Interviewer: The target is crossover junction endodeoxyribonuclease RusA.

Target sequence: MKQRFEIPYKPDSMNTHWRIAKNGGQYLSKAGREFRDNVQNYIKLYKYKTYEKSVKVKLDLYFADKRTRDLDNYFKGILDSFKGFLYVDDKQIDKIEATKHIGAGKNYFIIEVEELQ

Starting nanobody sequence: QWQLVESGGGLVQAGGSLRLSCTASGFTFSRLAMGWYRQTAGNEREWVAFIGIFGAPNYADSVEGRFTISRDNAKNTVYLQMNSLKPEDTAVYYCAARAFNPRTRRTSEYWGQGTPVTVSS

In silico complex, binder last:
Amino acid sequence: MKQRFEIPYKPDSMNTHWRIAKNGGQYLSKAGREFRDNVQNYIKLYKYKTYEKSVKVKLDLYFADKRTRDLDNYFKGILDSFKGFLYVDDKQIDKIEATKHIGAGKNYFIIEVEELQ
Amino acid sequence: QWQLVESGGGLVQAGGSLRLSCTASGFTFSRLAMGWYRQTAGNEREWVAFIGIFGAPNYADSVEGRFTISRDNAKNTVYLQMNSLKPEDTAVYYCAARAFNPRTRRTSEYWGQGTPVTVSS
Repeated sequence: MKQRFEIPYKPDSMNTHWRIAKNGGQYLSKAGREFRDNVQNYIKLYKYKTYEKSVKVKLDLYFADKRTRDLDNYFKGILDSFKGFLYVDDKQIDKIEATKHIGAGKNYFIIEVEELQ
Repeated sequence: QWQLVESGGGLVQAGGSLRLSCTASGFTFSRLAMGWYRQTAGNEREWVAFIGIFGAPNYADSVEGRFTISRDNAKNTVYLQMNSLKPEDTAVYYCAARAFNPRTRRTSEYWGQGTPVTVSS
């Protein structure tokens, strides 16, 4: 069983998703909170299931411009945003596949989650 | 004001094909996620397919591989191509439109009146 969702929000980089506090700890930035909240509210438009066992996550990230981007900068922000929605906890994620698509003319992403059993 | 009008339903033999259309008016169609649901008498509406504002499709397990959802934003229309039809696909098929306003955090859901599909054995 797998679930596939189009999310019409620009993927948020770890460089913008979190800030460093004076004590050295991380916290969500304003941009990070907005991204998470938008993503979580948007997924509620779909019927979704929360998987409780091992999952594979497939990400297709679409960026409107052609700027060079480090693909792995986008994993933690996206995956953390679906905790409690598509899976209970990020530690359920045993496999990730990801592709970036620069110059796509639109900013969005597709997340697909599959229980591995 | 706004409308969602389904068409293309009818009677077809098992193994046959139909193409449903749903034309939207009174919307900014490119901002709508579009979908198809179906309902048999005495039961809740069952989700069939969904297509995002950028065209990514999603299908219920019961129809994946047989049905294809697509959209034409220039015509304000979403389509459901139904192939390899089975008697259990017999239902009234409803077009649905959904939008999310991120500023207000509100969702909106709109329904058509339905188009009946009968698949005879």

All structures and binding outcomes here are computed predictions, not measurements.

What happens in the first trial, with Phe100Leu+Thr107Asp in the binder's CDR3?

Designer: Predicted affinity falls sharply. In the starting design, Phe100 rests against target Tyr9, Asn41 and Tyr42, and Thr107 against target Leu45. The mutant cannot be placed reliably, so its contacts are unknown. Losing a ring and putting a charge beside leucine could both hurt, but this trial cannot separate them. The starting design remains the parent sequence.

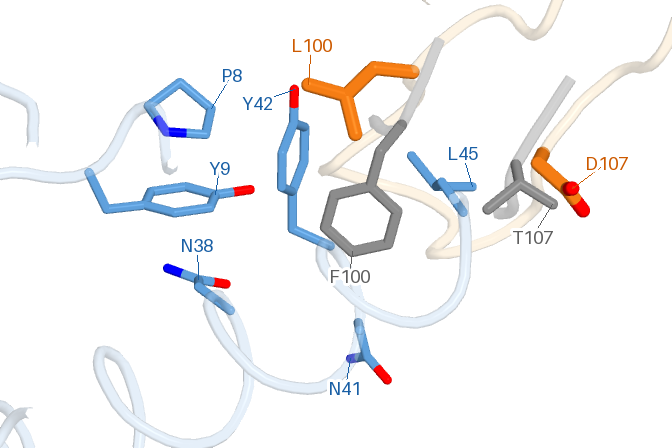
Phe100Leu+Thr107Asp near target Tyr9, Asn41, Tyr42 and Leu45, with old side chains gray, new ones orange and target residues blue. Here and below, any dashes link polar atoms that lie close in one sampled model; only those that persist from model to model count as bonds in the text.

Interviewer: What about Ala56Leu in CDR2?

Designer: Predicted affinity rises greatly, and the mutation is kept. Alanine touches target Glu6 and Ile110 and makes a backbone hydrogen bond to Glu6. Leucine preserves these and also reaches target Arg4 and Phe5. Its larger nonpolar side chain probably covers more of the target's strands, outweighing the contact lost between binder Phe100 and target Tyr9.

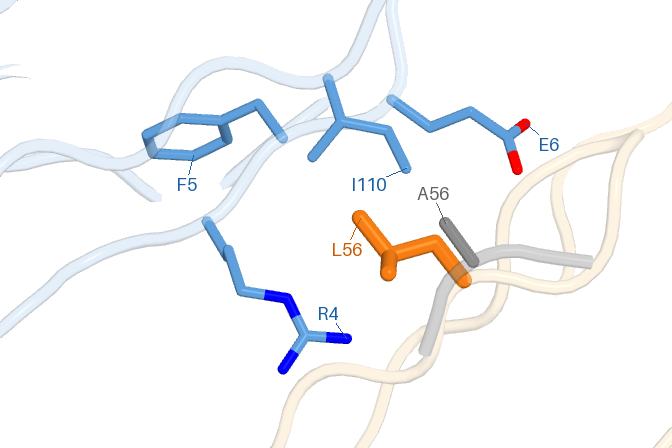
Ala56Leu beside target Arg4, Phe5, Glu6 and Ile110.

Interviewer: How does Ala33Leu+Thr107Asn fare?

Designer: It is expected to be a much stronger binder and becomes the parent sequence. In CDR1, Ala33 only grazes target Tyr42, whereas leucine settles against target Leu45 and Tyr46 at a helix end. In CDR3, Asn107 firms up what has become a marginal contact with Leu45. Binder Asn58 also meets target Tyr46, and binder Asp61 forms a salt bridge with target Lys49. Better hydrophobic filling is plausible, though neither mutation can take sole credit.

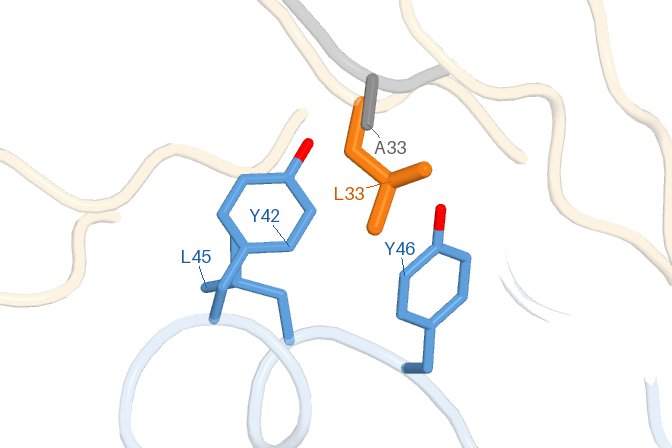
Ala33Leu with target Tyr42, Leu45 and Tyr46.

Interviewer: And Ile53Glu in CDR2?

Designer: It scores level with the parent sequence, so isoleucine stays. Both residues lie against target Pro8 and hydrogen-bond through the backbone to target Glu6, which may explain why the charge is tolerated. Binder Tyr37 also picks up target Lys47, without evident benefit.

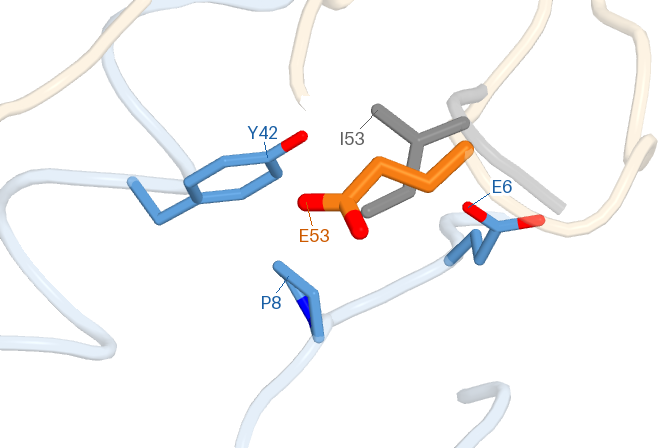
Ile53Glu near target Glu6, Pro8 and Tyr42.

Interviewer: What does Leu33Met do in CDR1?

Designer: The design is predicted to bind worse, and leucine is retained. Methionine still touches target Leu45 and Tyr46, but binder Arg98 loses its packing against Leu45. Branched leucine may fit this spot and support its neighbors better than a more flexible chain.

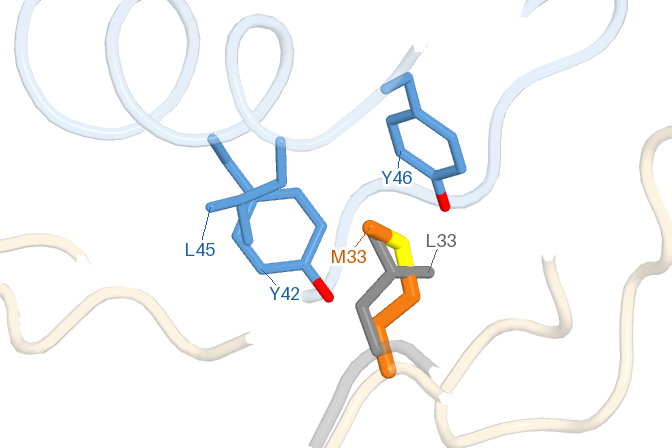
Leu33Met beside target Tyr42, Leu45 and Tyr46.

Interviewer: How about Arg98Leu in CDR3?

Designer: Predicted affinity is about unchanged, and the parent sequence stands. Leucine keeps arginine's contact with target Leu45 but cannot make its hydrogen bond to that residue's backbone. Meanwhile, binder Tyr37 meets target Lys47. The bond may be worth little, or the new packing may offset its loss.

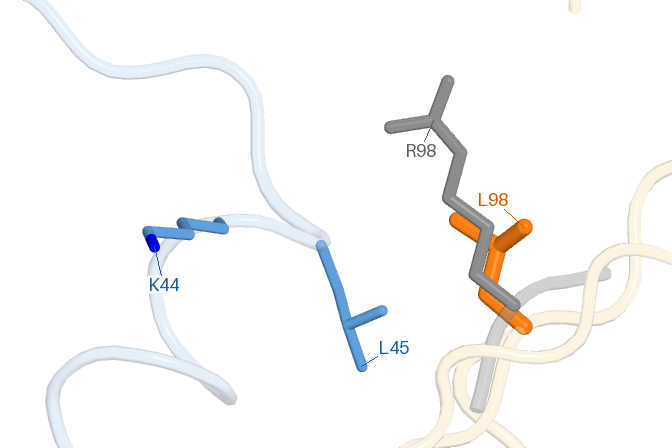
Arg98Leu with target Lys44 and Leu45.

Interviewer: What comes of Arg98Phe+Phe100Leu in the same loop?

Designer: The pair scores below the parent sequence and is dropped. Phe98 touches target Leu45 without the hydrogen bond. Phe100 now spans target Asn38, Asn41 and Leu45, while Leu100 contacts Asn41 and Tyr42. Binder Asn58 loses target Tyr46, although binder Phe50 gains target Lys47 and binder Arg105 hydrogen-bonds to target Asn38. Poorer coverage of the helix may be the cost, but either mutation could contribute.

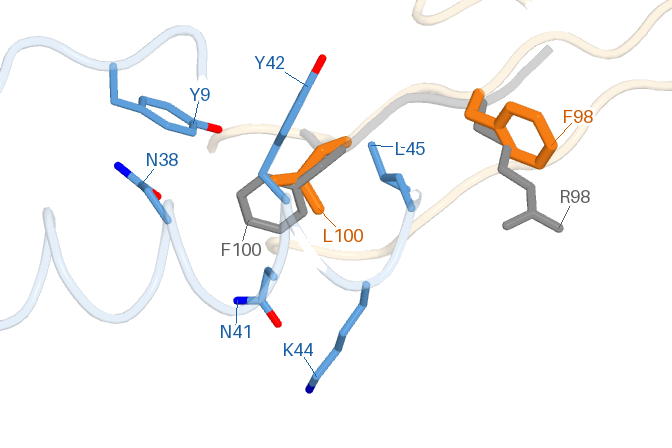
Arg98Phe+Phe100Leu near target Asn38, Asn41, Tyr42 and Leu45.

Interviewer: And Phe50Pro in CDR2?

Designer: A weaker binder is expected, so phenylalanine stays. Its ring lies against target Tyr46, whereas proline makes no lasting contact. Framework Trp47 of the binder takes up contact with Tyr46, but apparently cannot compensate. The salt bridge from binder Asp61 to target Lys49 also disappears.

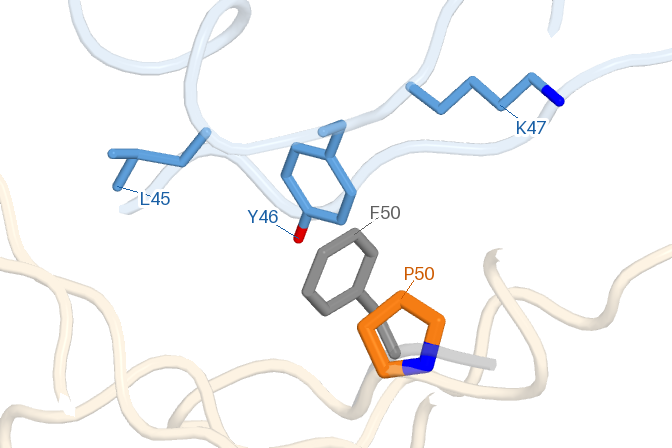
Phe50Pro beside target Leu45, Tyr46 and Lys47.

Interviewer: What is the result for Phe50Tyr+Arg98Pro?

Designer: Predicted affinity falls, and neither is kept. Tyr50 holds on to target Tyr46 and adds a hydrogen bond to the backbone of target Leu45, while Pro98 touches Leu45 but gives up arginine's bond. Binder Asn58 loses Tyr46, and binder Tyr37 gains target Lys47. The hydroxyl might crowd the site, or proline might constrain CDR3; the contacts do not decide.

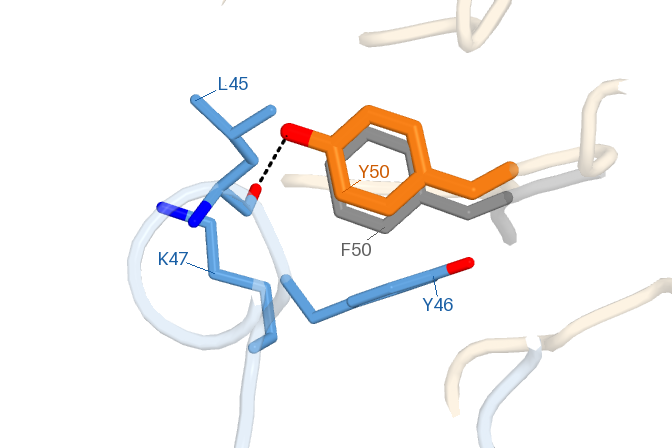
Phe50Tyr with target Leu45, Tyr46 and Lys47.

Interviewer: How does Pro102Arg in CDR3 compare?

Designer: It is predicted to bind about equally well and is not adopted. Proline only brushes target Asn38, while arginine lies against both Asn38 and target Tyr9. Restraining such a flexible side chain may cost as much as the added contact returns.

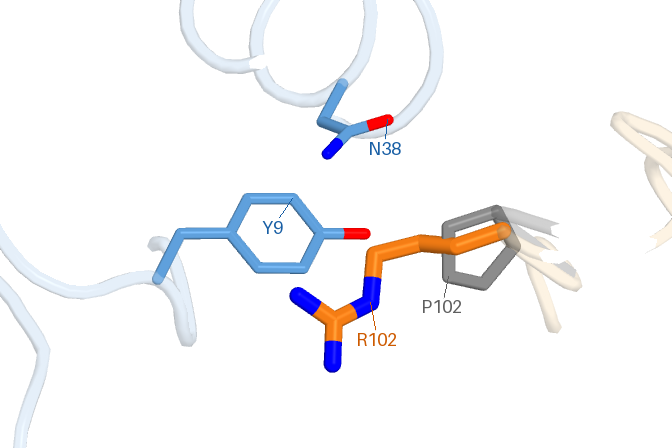
Pro102Arg near target Tyr9 and Asn38.

Interviewer: And Ile53Tyr+Pro102Leu?

Designer: That design is predicted to bind worse and is set aside. Tyr53 retains the backbone bond to target Glu6 but leaves target Pro8, and Leu102 finds no stable partner. Binder Arg31 gains contact with Pro8 and a backbone hydrogen bond to target Tyr42. However, binder Asp61 loses its salt bridge, and binder Phe100 loses target Asn38. This suggests an unfavorable shift across the interface.

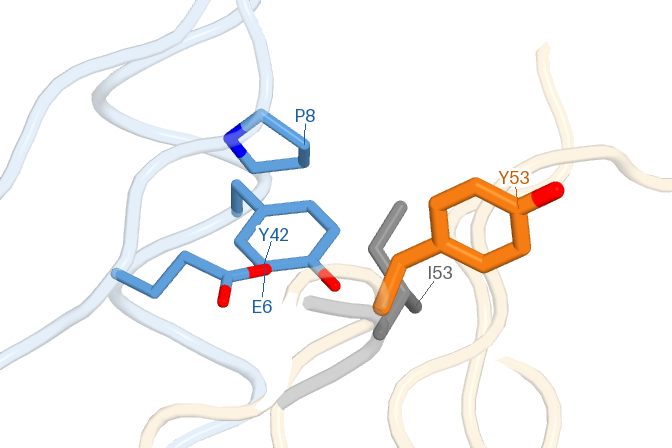
Ile53Tyr beside target Glu6, Pro8 and Tyr42.

Interviewer: What does Phe100Leu do alone?

Designer: It scores below the parent sequence, so Phe100 remains. Leucine keeps target Asn41 but trades target Asn38 and Leu45 for Tyr42. A new hydrogen bond from binder Arg105 to Asn38 does not make up the difference. With the mutation isolated, it seems that a broad aromatic ring suits this helix face better than a smaller aliphatic group.

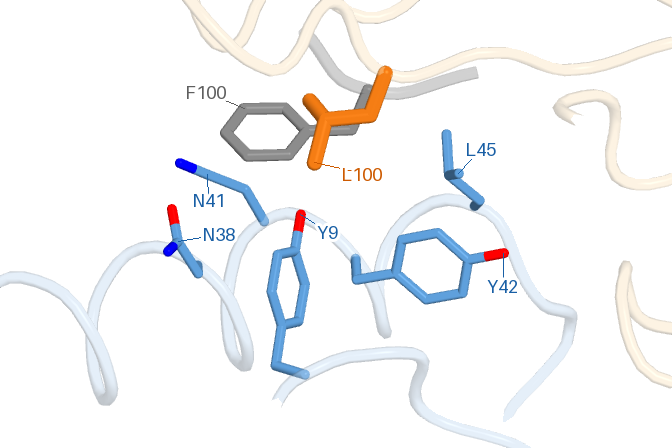
Phe100Leu with target Asn38, Asn41, Tyr42 and Leu45.

Interviewer: What about Phe50Tyr+Asn58Phe in CDR2?

Designer: This is expected to be a weaker binder and is not carried forward. Tyr50 still meets target Tyr46. Asn58 touches Tyr46 and hydrogen-bonds to the backbone of target Arg4, but Phe58 abandons both for target Gln3. Binder Asp61 swaps its salt bridge for contact with target Met1. Losing the amide's bond is a plausible cause, though Tyr50 may share the blame.

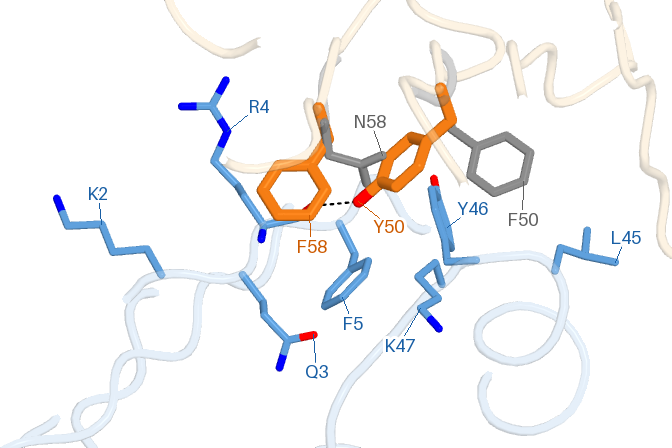
Phe50Tyr+Asn58Phe near target Gln3, Arg4 and Tyr46.

Interviewer: How does Leu56Tyr+Asn107Ile turn out?

Designer: Predicted affinity holds roughly steady, leaving the parent sequence in place. Tyr56 keeps target Arg4, Glu6 and Ile110 and the backbone bond, losing Phe5 but hydrogen-bonding to Arg4. Ile107 reaches target Lys44 as well as Leu45. Both positions may be tolerant, or opposite effects may cancel.

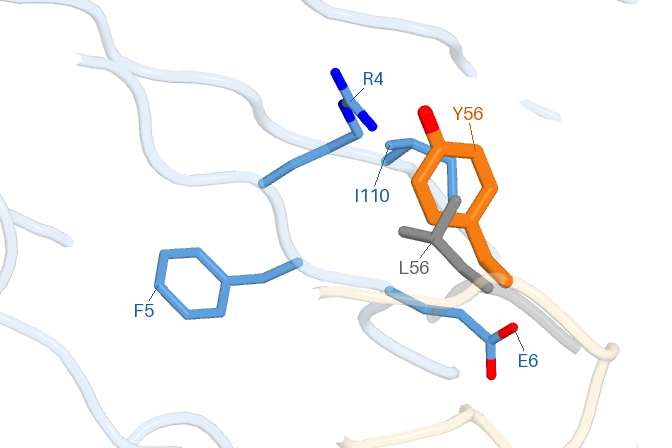
Leu56Tyr beside target Arg4, Phe5, Glu6 and Ile110.

Interviewer: And Ala99Val+Phe100Tyr in CDR3?

Designer: The pair scores about even with the parent sequence and is not kept. Valine, like alanine, only skims target Leu45. Tyr100 preserves phenylalanine's contacts, adds target Tyr9 and Tyr42, and hydrogen-bonds to target Asn38. Binder Asn107 also bonds to the backbone of target Asn41. The ring appears to remain suitable, while the new bonds may merely replace bonds to water.

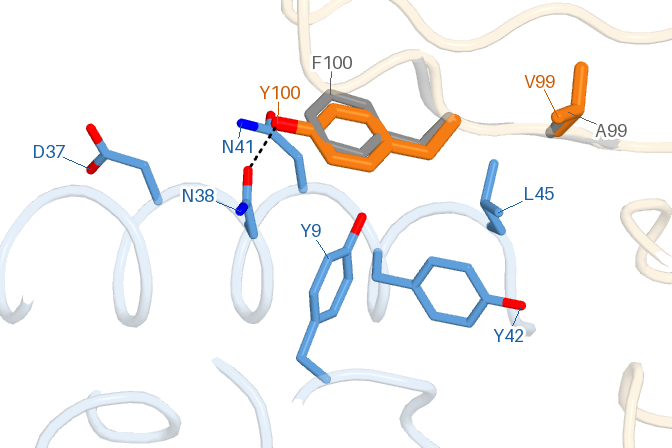
Ala99Val+Phe100Tyr with target Tyr9, Asn38, Asn41, Tyr42 and Leu45.

Interviewer: What happens with Arg105Ile in CDR3?

Designer: Little changes in predicted affinity, and arginine stays. Its salt bridge with target Asp37 gives way to isoleucine's glancing contact with target Asn41. The bridge seems dispensable, perhaps because water competes well for both charges.

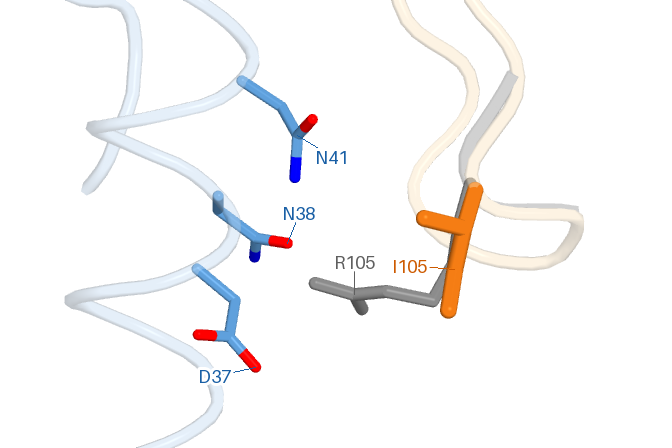
Arg105Ile near target Asp37, Asn38 and Asn41.

Interviewer: How about Arg98Leu+Pro102Ser?

Designer: It is expected to bind about as well as the parent sequence, which is retained. Leu98 again touches target Leu45 without the hydrogen bond, and binder Tyr37 again meets target Lys47. Ser102 only grazes target Tyr9 and Asn38, so it appears as peripheral as proline.

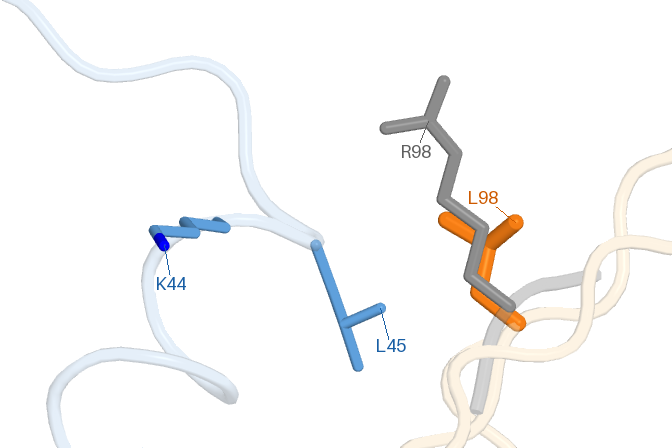
Arg98Leu beside target Lys44 and Leu45.

Interviewer: Which design is best overall?

Designer: The one carrying Ala33Leu+Ala56Leu+Thr107Asn. It is predicted to bind far better than the start, with a confidently modeled interface.

Final sequence: QWQLVESGGGLVQAGGSLRLSCTASGFTFSRLLMGWYRQTAGNEREWVAFIGIFGLPNYADSVEGRFTISRDNAKNTVYLQMNSLKPEDTAVYYCAARAFNPRTRRNSEYWGQGTPVTVSS

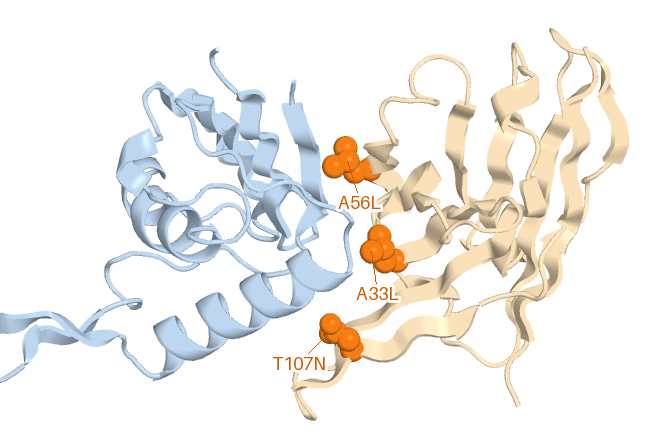
The final complex, with the target pale blue, the binder pale orange and side chains that differ from the start as orange spheres.

Interviewer: What does this target want from a binder?

Designer: The predictions favor covering two surfaces. Along the target's strands, binder residues 53 to 56 make backbone hydrogen bonds to target Glu6, and binder Phe54, never varied, lies against target Pro8, Lys106 and Tyr108. Position 56 favors more bulk than alanine, with leucine best supported. Position 53 accepts isoleucine or glutamate, both touching Pro8, and 58 appears suited to an amide that bonds to the backbone of target Arg4.

Around the target's helix, Leu45 and Tyr46, the predictions favor binder leucine at 33, phenylalanine at 50 and an aromatic ring at 100. Asn107 arrives together with Leu33, so its own value is uncertain. Leucine at 98, arginine or serine at 102 and isoleucine at 105 are tolerated without gain.

The predictions argue against methionine at 33, proline at 50 and leucine at 100. Tyrosine at 50 or 53, phenylalanine at 58 or 98, proline at 98 and aspartate at 107 also merit caution, though each appears only alongside another mutation.